# Mutating a nanobody against an Eggerthellaceae regulator

A methionine, set in a helix between a leucine and a valine, marked the site studied here. The target was a predicted transcriptional regulator from Eggerthellaceae, possibly just one domain of it, and the binder was a nanobody. All structures and binding effects came from computation, not measurement.

Target sequence: MENTSLKSQVGSNIARLRTAAGIPQGSFALMVGVSRQYLIDIESGRANPTVDVLERIAGGLDIPIRALFEDF

Starting nanobody: QVQLVESGGGLVQPGGRLRLSCAASGFTESVNNVQWYRQSPGTERELVAAINWKYKIIDYGDSVKGRFTISRDNAKTTVYLEMNSLKPEDTATYYCSAMRGLVFYWGRGTQVTVSS

Folding the sequences together gives this model.
């Protein structure tokens, strides 16, 4: 049974919200100022993004940062 | 109501320059998150430039980096794409796009043709 870490939960939310908005990963990485590989790692829960990076991600989706932490 | 209108496209010789404009209207506040995309027939739409004013992010696709510059006027209603050293490979329909509340708004596009 996989341990549901906060990183995995937030990463899954980012992927869900980005996909719902219809944004390809490569495009979104450019929009929020990270590499495509780093975004892949964030969405899969392999990276530990800073608060600053999460703010940019939320800004790219035009949502409040708290939305990244909801609906676990 | 919410509308994006691109202009400034045209026919230019290789090595030339063009300045595209994207005029936004119907938004109640300034849009922070604007992009330029392009699409050639038979290809997928490609992101060429992105700007987020709130977080001071400006980024470019690899194929245009160093040649294209994205900017915004002081009134925050018009976004520009300055295109220098144009190549035949830059021939495409160029679209501006804005994100508000998880929704993309798109312009109708302006044609850029680079040909001798």
């Amino acid at each position: 049974m996989e341990n549901t870490s906060l990183k995995s939960q937030v990463g899954s939310n980012i992927a869900r919200l980005r996909t719902a908005a219809g944004i390809p990963q490569g495009s979104f990485a450019l929009m929020v100022g990270v590499s495509r590989q780093y975004l892949i790692d964030i969405e899969s829960g392999r990276a530990n993004p800073t608060v600053d990076v999460l703010e940019r991600i939320a800004g790219g989706l035009d949502i409040p940062i708290r939305a990244l932490f909801e609906d676990f | 109501q919410v509308q994006l209108v691109e202009s400034g496209g045209g026919l230019v010789q290789p090595g030339g320059r063009l300045r595209l404009s994207c005029a936004a209207s119907g938004f109640t506040e300034s849009v922070n998150n604007v992009q330029w995309y392009r699409q050639s027939p038979g290809t997928e739409r490609e992101l060429v430039a992105a700007i987020n004013w709130k977080y001071k992010i400006i980024d470019y696709g690899d194929s245009v980096k160093g040649r294209f510059t994205i900017s915004r006027d002081n009134a925050k209603t018009t976004v520009y794409l300055e295109m220098n050293s144009l190549k035949p490979e830059d021939t495409a329909t160029y679209y501006c796009s804005a994100m508000r509340g998880l929704v993309f708004y798109w312009g109708r596009g302006t044609q850029v043709t680079v040909s001798s």

Numbering runs sequentially along each chain, not by an antibody scheme. Each step was built on, and compared with, the working design, meaning the best one so far.

## Step 1: Y55P

Binding was evaluated for Y55P, which was predicted to neither help nor hurt. In CDR2, proline kept the tyrosine's packing against target E55 and R56 but lost its hydrogen bond to the E55 backbone. Binder N32 gained a bond to the target's G59 backbone, while CDR3 lost bonds to target L61 and D62. These changes may have offset each other, and the tyrosine stayed.

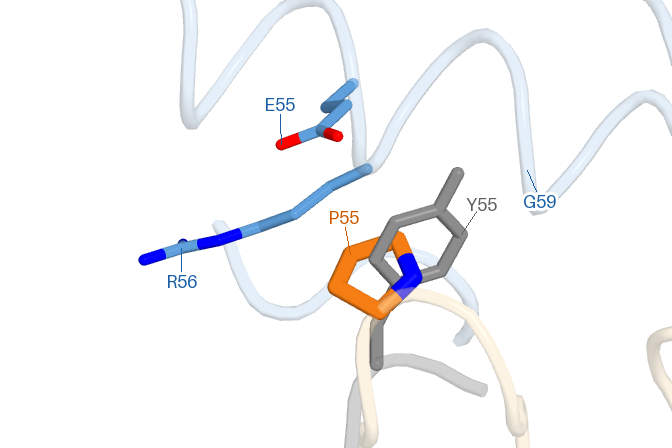
Y55P near target E55, R56 and G59, with the old side chain gray, the new one orange and target residues blue. Each close-up shows one of several predicted models, with close polar atoms joined by dashes; the text follows the consensus of the predictions, so the two can differ.

## Step 2: N33I and Y55L

N33I with Y55L seemed to leave predicted affinity lower. Binder N33, in CDR1, had hydrogen-bonded to the backbone of target G60, and Y55 to that of target E55. Neither replacement side chain could make such a bond, but the variant had no reliable pose and blame could not be divided. Both mutations were dropped.

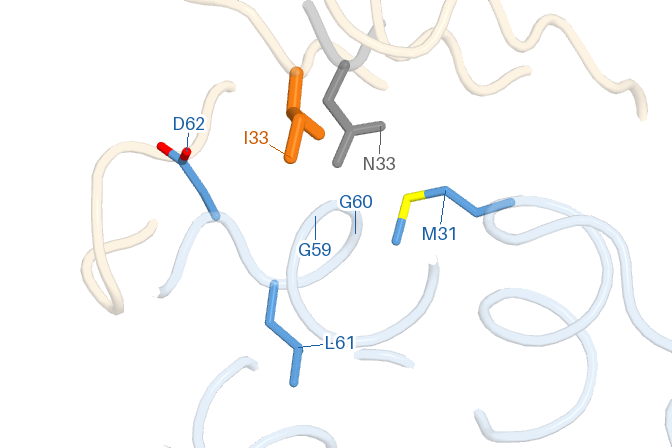
N33I near target M31, G59, G60, L61 and D62.

## Step 3: G101R

With G101R, the model gripped the target better. This CDR3 position kept its backbone hydrogen bond to target D62 and added a backbone-to-backbone one. No salt bridge appeared, so replacing the flexible glycine may have helped by steadying the loop. G101R entered the working design.

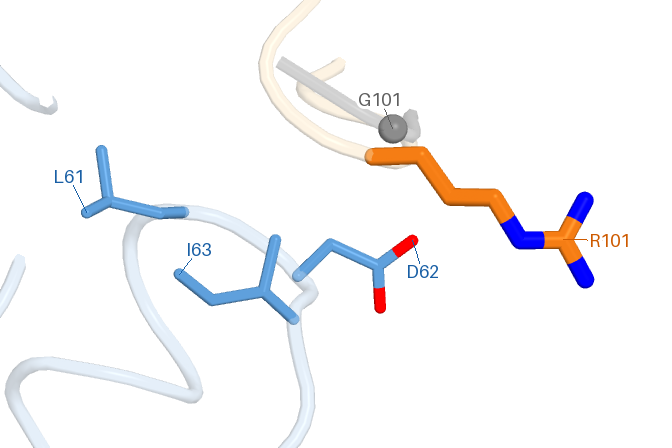
G101R near target L61, D62 and I63.

## Step 4: N33D and D59N

Where N33D and D59N were made, predicted affinity was preserved. Binder N33 had been bonding to the backbone of target G59 and G60, whereas aspartate, a poor hydrogen-bond donor, only grazed them. In CDR2, the new N59 still packed against target L30 and added a bond to its backbone. The loss and gain perhaps cancelled, and neither mutation was kept.

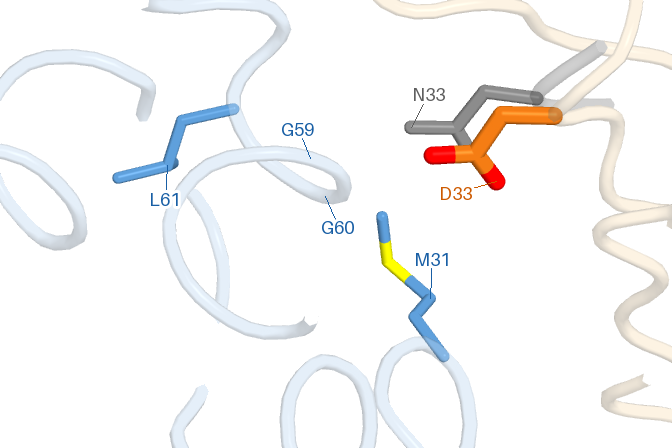
N33D near target M31, G59, G60 and L61.

## Step 5: R101K and F104Y

R101K with F104Y hurt computed binding. Lysine retained the positive charge but only one of the two backbone bonds to target D62. Tyrosine, also in CDR3, leaned on target I23 as phenylalanine had. The missing bond was a plausible cause, though the added hydroxyl could not be ruled out. The pair was discarded.

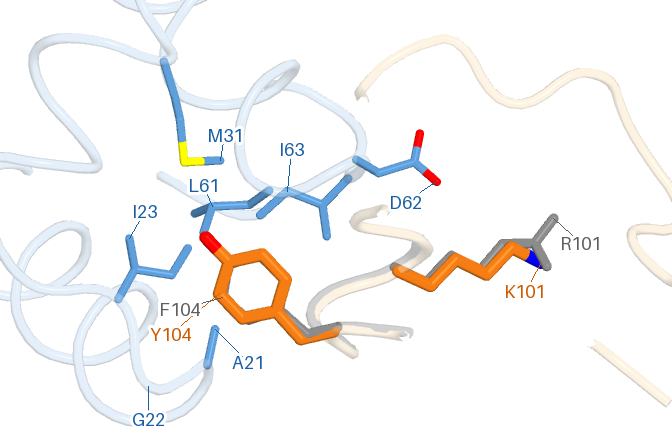
R101K and F104Y near target A21, I23, L61 and D62.

## Step 6: M99I and F104Q

M99I with F104Q appeared to leave modelled affinity higher. In CDR3, isoleucine kept the methionine's contacts with target I23 and L61 and also reached target M31. Glutamine gave up the phenylalanine's packing and merely brushed target A21, G22 and I23. A branched side chain may have fitted this hydrophobic patch better, although neither mutation was tested alone. Both were carried forward.

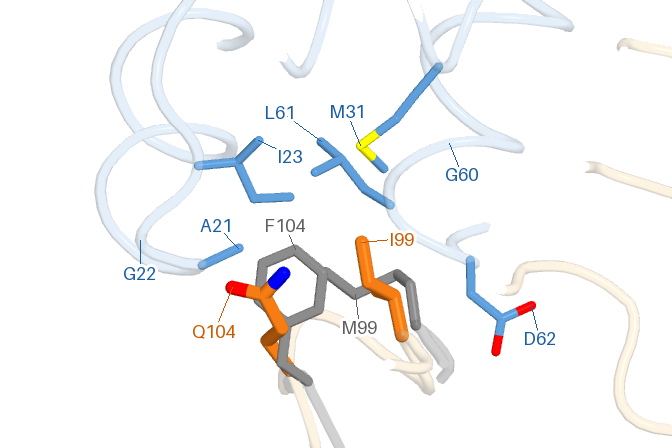
M99I and F104Q near target I23, M31 and L61.

## Step 7: V34M and R100K

With V34M and R100K, the predicted grip was about the same. Binder position 34, in CDR1, made no lasting target contact either way. In CDR3, R100 had hardly met target D62, while lysine packed against it and formed a salt bridge. That brought the pair no net benefit, and the working design stood.

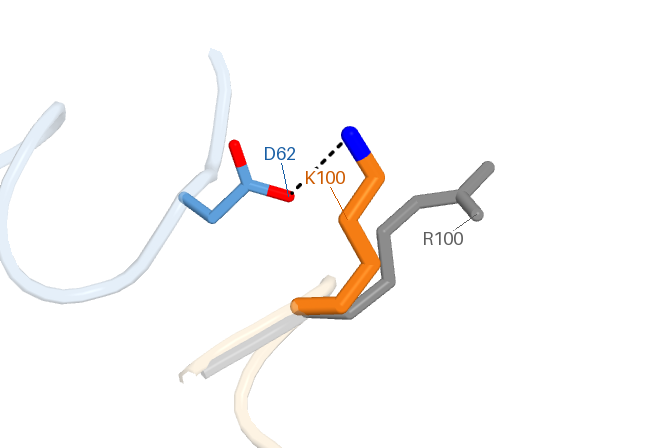
R100K beside target D62.

## Step 8: N33T and I99R

Where N33T and I99R were made, predicted affinity fell sharply. No convincing pose remained. The shorter threonine may have missed the asparagine's bonds to target G59 and G60, and arginine brought a charge to the position that had nestled among target I23, M31 and L61. Either could have been costly, and both were dropped.

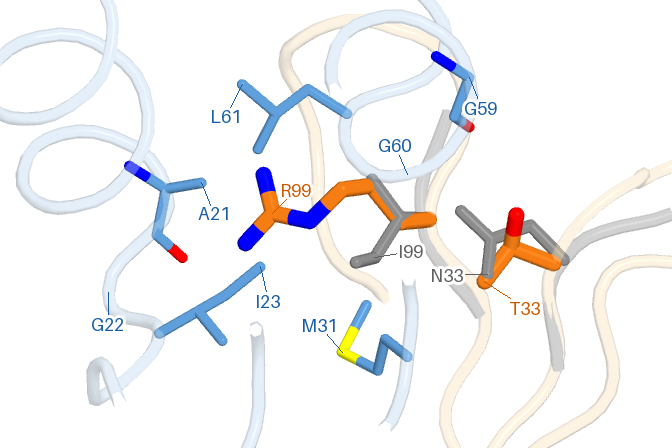
N33T and I99R, laid onto the earlier design's pose, near target I23, M31, G59, G60 and L61.

## Step 9: Y55R

Binding was evaluated for Y55R, which hurt it in the prediction. The tyrosine had been resting on target E55 and G59. Arginine lost the G59 contact but formed a salt bridge with E55, and binder N33 gained packing against target G60. Perhaps an exposed ion pair was worth less than a ring here, especially near the positive target R56. Tyrosine was retained.

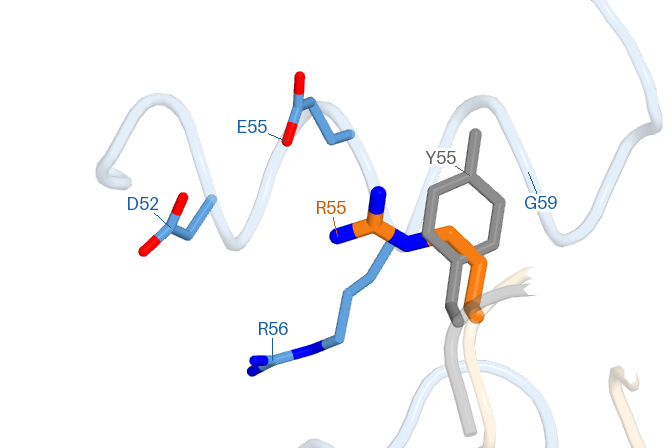
Y55R near target D52, E55, R56 and G59.

## Step 10: Q35N

Q35N seemed to leave predicted affinity where it was. Both amides packed against target M31 from CDR1, suggesting that this contact tolerated a side chain one carbon shorter. The working design kept glutamine.

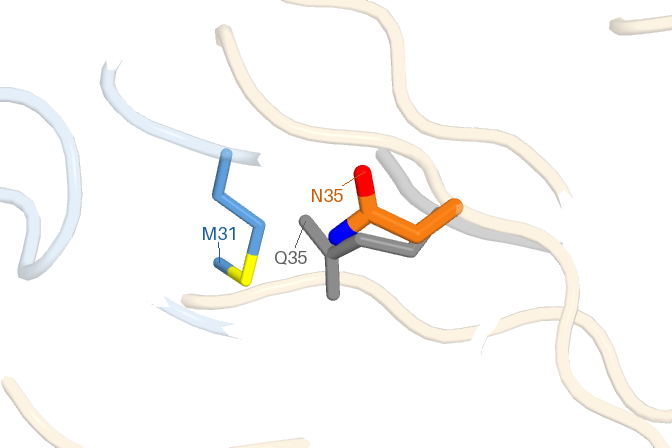
Q35N beside target M31.

## Step 11: R100G

With R100G, the model gripped the target far worse. Arginine and glycine both made only glancing contact with target D62, so the contacts did not explain the loss. Glycine may have loosened CDR3 or removed a useful charge near D62. R100 stayed.

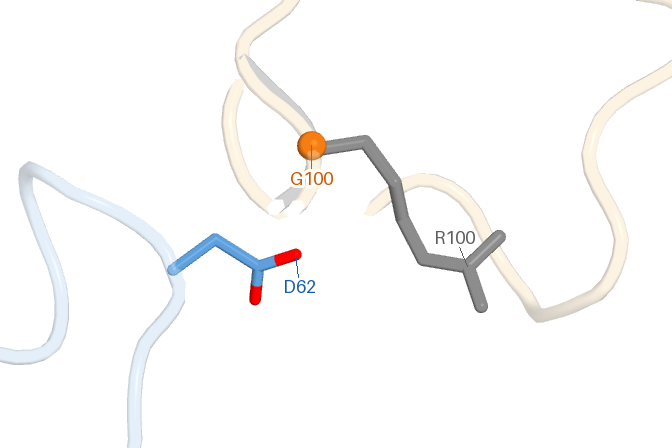
R100G beside target D62.

## Step 12: A50K and L102T

Where A50K and L102T were made, computed affinity plunged. Binder A50, in CDR2, had sat against target M31. Binder L102, in CDR3, had packed against target L17, L61 and I63 and bonded backbone to backbone with L61. The variant could not be placed with confidence. A long, charged lysine may have crowded M31, or a small, polar threonine may have underfilled the leucine's niche. Neither was kept.

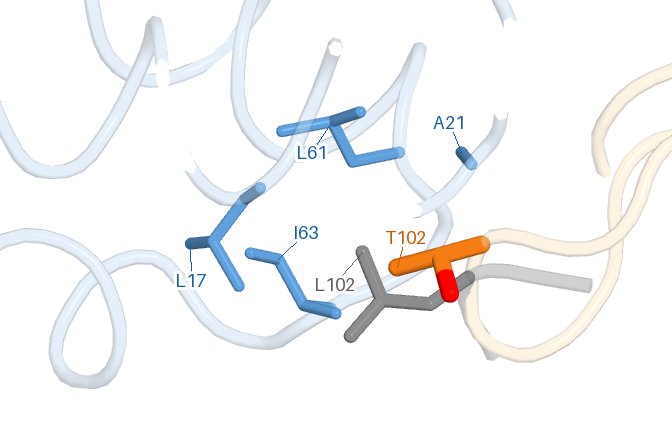
L102T near target L17, A21, L61 and I63.

## Step 13: I99G

I99G badly hurt predicted binding. It removed the side chain that had bridged target I23, M31 and L61, and no dependable pose was found. As a single mutation, it pointed to a need for hydrophobic bulk here, though added loop flexibility may also have counted. Isoleucine stayed.

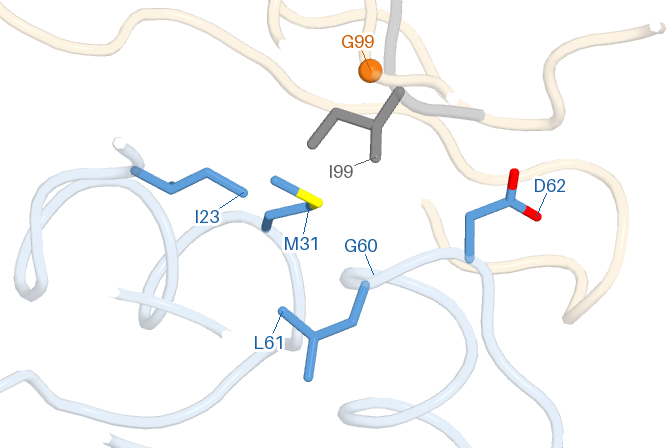
I99G near target I23, M31, G60, L61 and D62.

## Step 14: N52L and Y55F

N52L with Y55F appeared to leave predicted affinity higher. In CDR2, leucine traded the asparagine's bond to the target G59 backbone for packing against target V32. The ring at binder position 55 now lay against target E55 and R56 instead of E55 and G59. Binder N33 also lost its bond to G59. Nonpolar packing may have outweighed the lost bonds, but the credit could not be split. Both joined the working design.

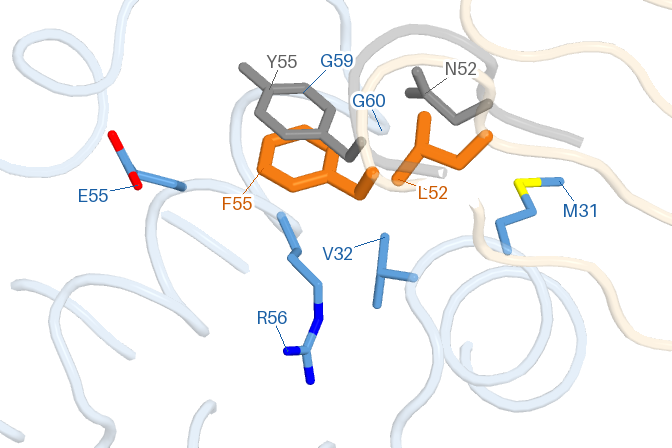
N52L and Y55F near target V32, E55, R56 and G59.

## Step 15: W53S

With W53S, the modelled grip improved. Neither residue at this CDR2 position touched the target consistently, so any explanation was indirect, perhaps a better-settled loop. W53S was carried forward.

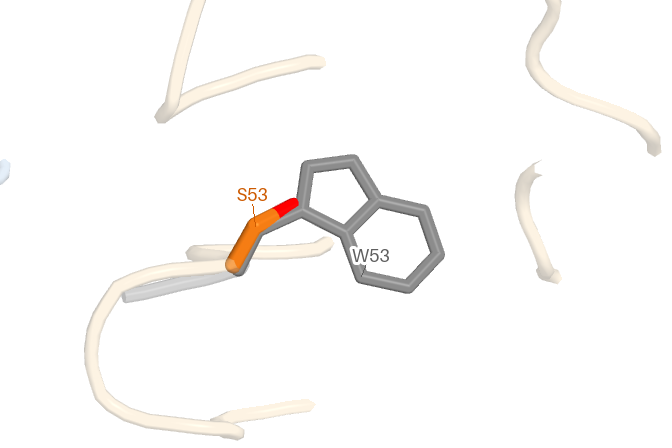
W53S, with no target residue close enough to be drawn.

## Step 16: Q35I and R100S

Where Q35I and R100S were made, predicted affinity dropped steeply. Isoleucine packed against target M31 as glutamine had, and serine, like arginine, scarcely reached target D62. The contacts offered no explanation. The earlier R100G result cast suspicion on losing the arginine, without clearing Q35I. Both were dropped.

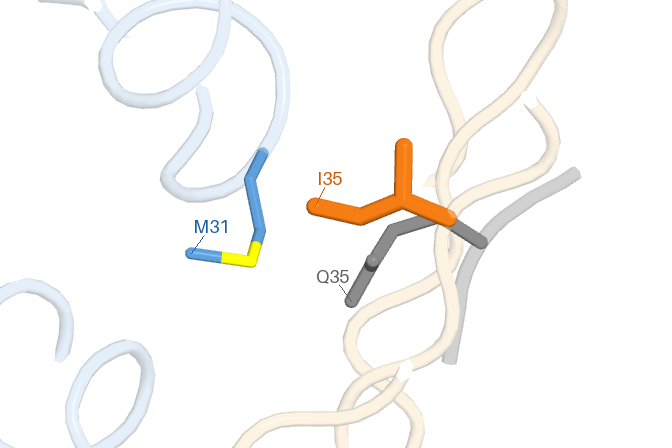
Q35I beside target M31.

## The final design

The best design came from step 15 and carried N52L, W53S, Y55F, M99I, G101R and F104Q. It was predicted to bind far better than the starting nanobody, with a confidently modelled interface.

Final nanobody: QVQLVESGGGLVQPGGRLRLSCAASGFTESVNNVQWYRQSPGTERELVAAILSKFKIIDYGDSVKGRFTISRDNAKTTVYLEMNSLKPEDTATYYCSAIRRLVQYWGRGTQVTVSS

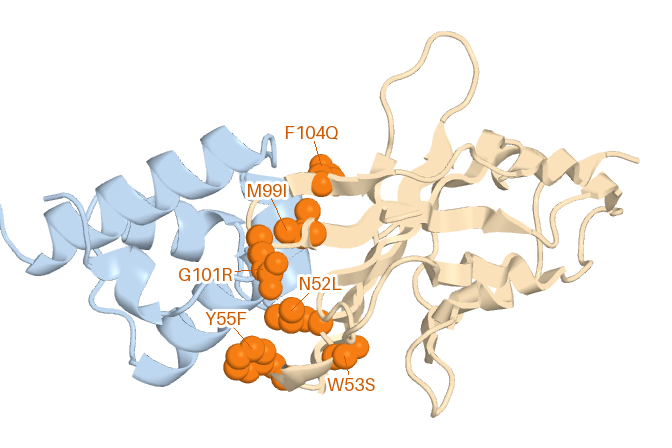
The final complex, with the target pale blue, the binder pale orange and side chains that differ from the start as orange spheres.

## What the predictions favor

The predictions favored hydrophobic CDR3 side chains: binder I99 against target I23 and L61, and binder L102 against target L17, L61 and I63. Backbone hydrogen bonds accompanied them, from binder L102 to target L61 and binder R101 to target D62. Binder N33 supplied an amide for the target G60 backbone.

Target M31 was met by the binder's small A50 and an amide at position 35. Binder L47 and D59 covered target L30, while the binder's nonpolar L52, F55 and I57 spread across target V32, E55 and R56. Serine beat tryptophan at binder position 53, and a long, positive side chain seemed to matter at 100 despite little contact.

The clearest mutations to avoid in the binder were glycine at 99 or 100 and arginine at 55. Paired mutations also cautioned against charge at 50 or 99, a small polar residue at 102, and isoleucine or threonine at 33. Neither variant that gained a salt bridge was predicted to bind better.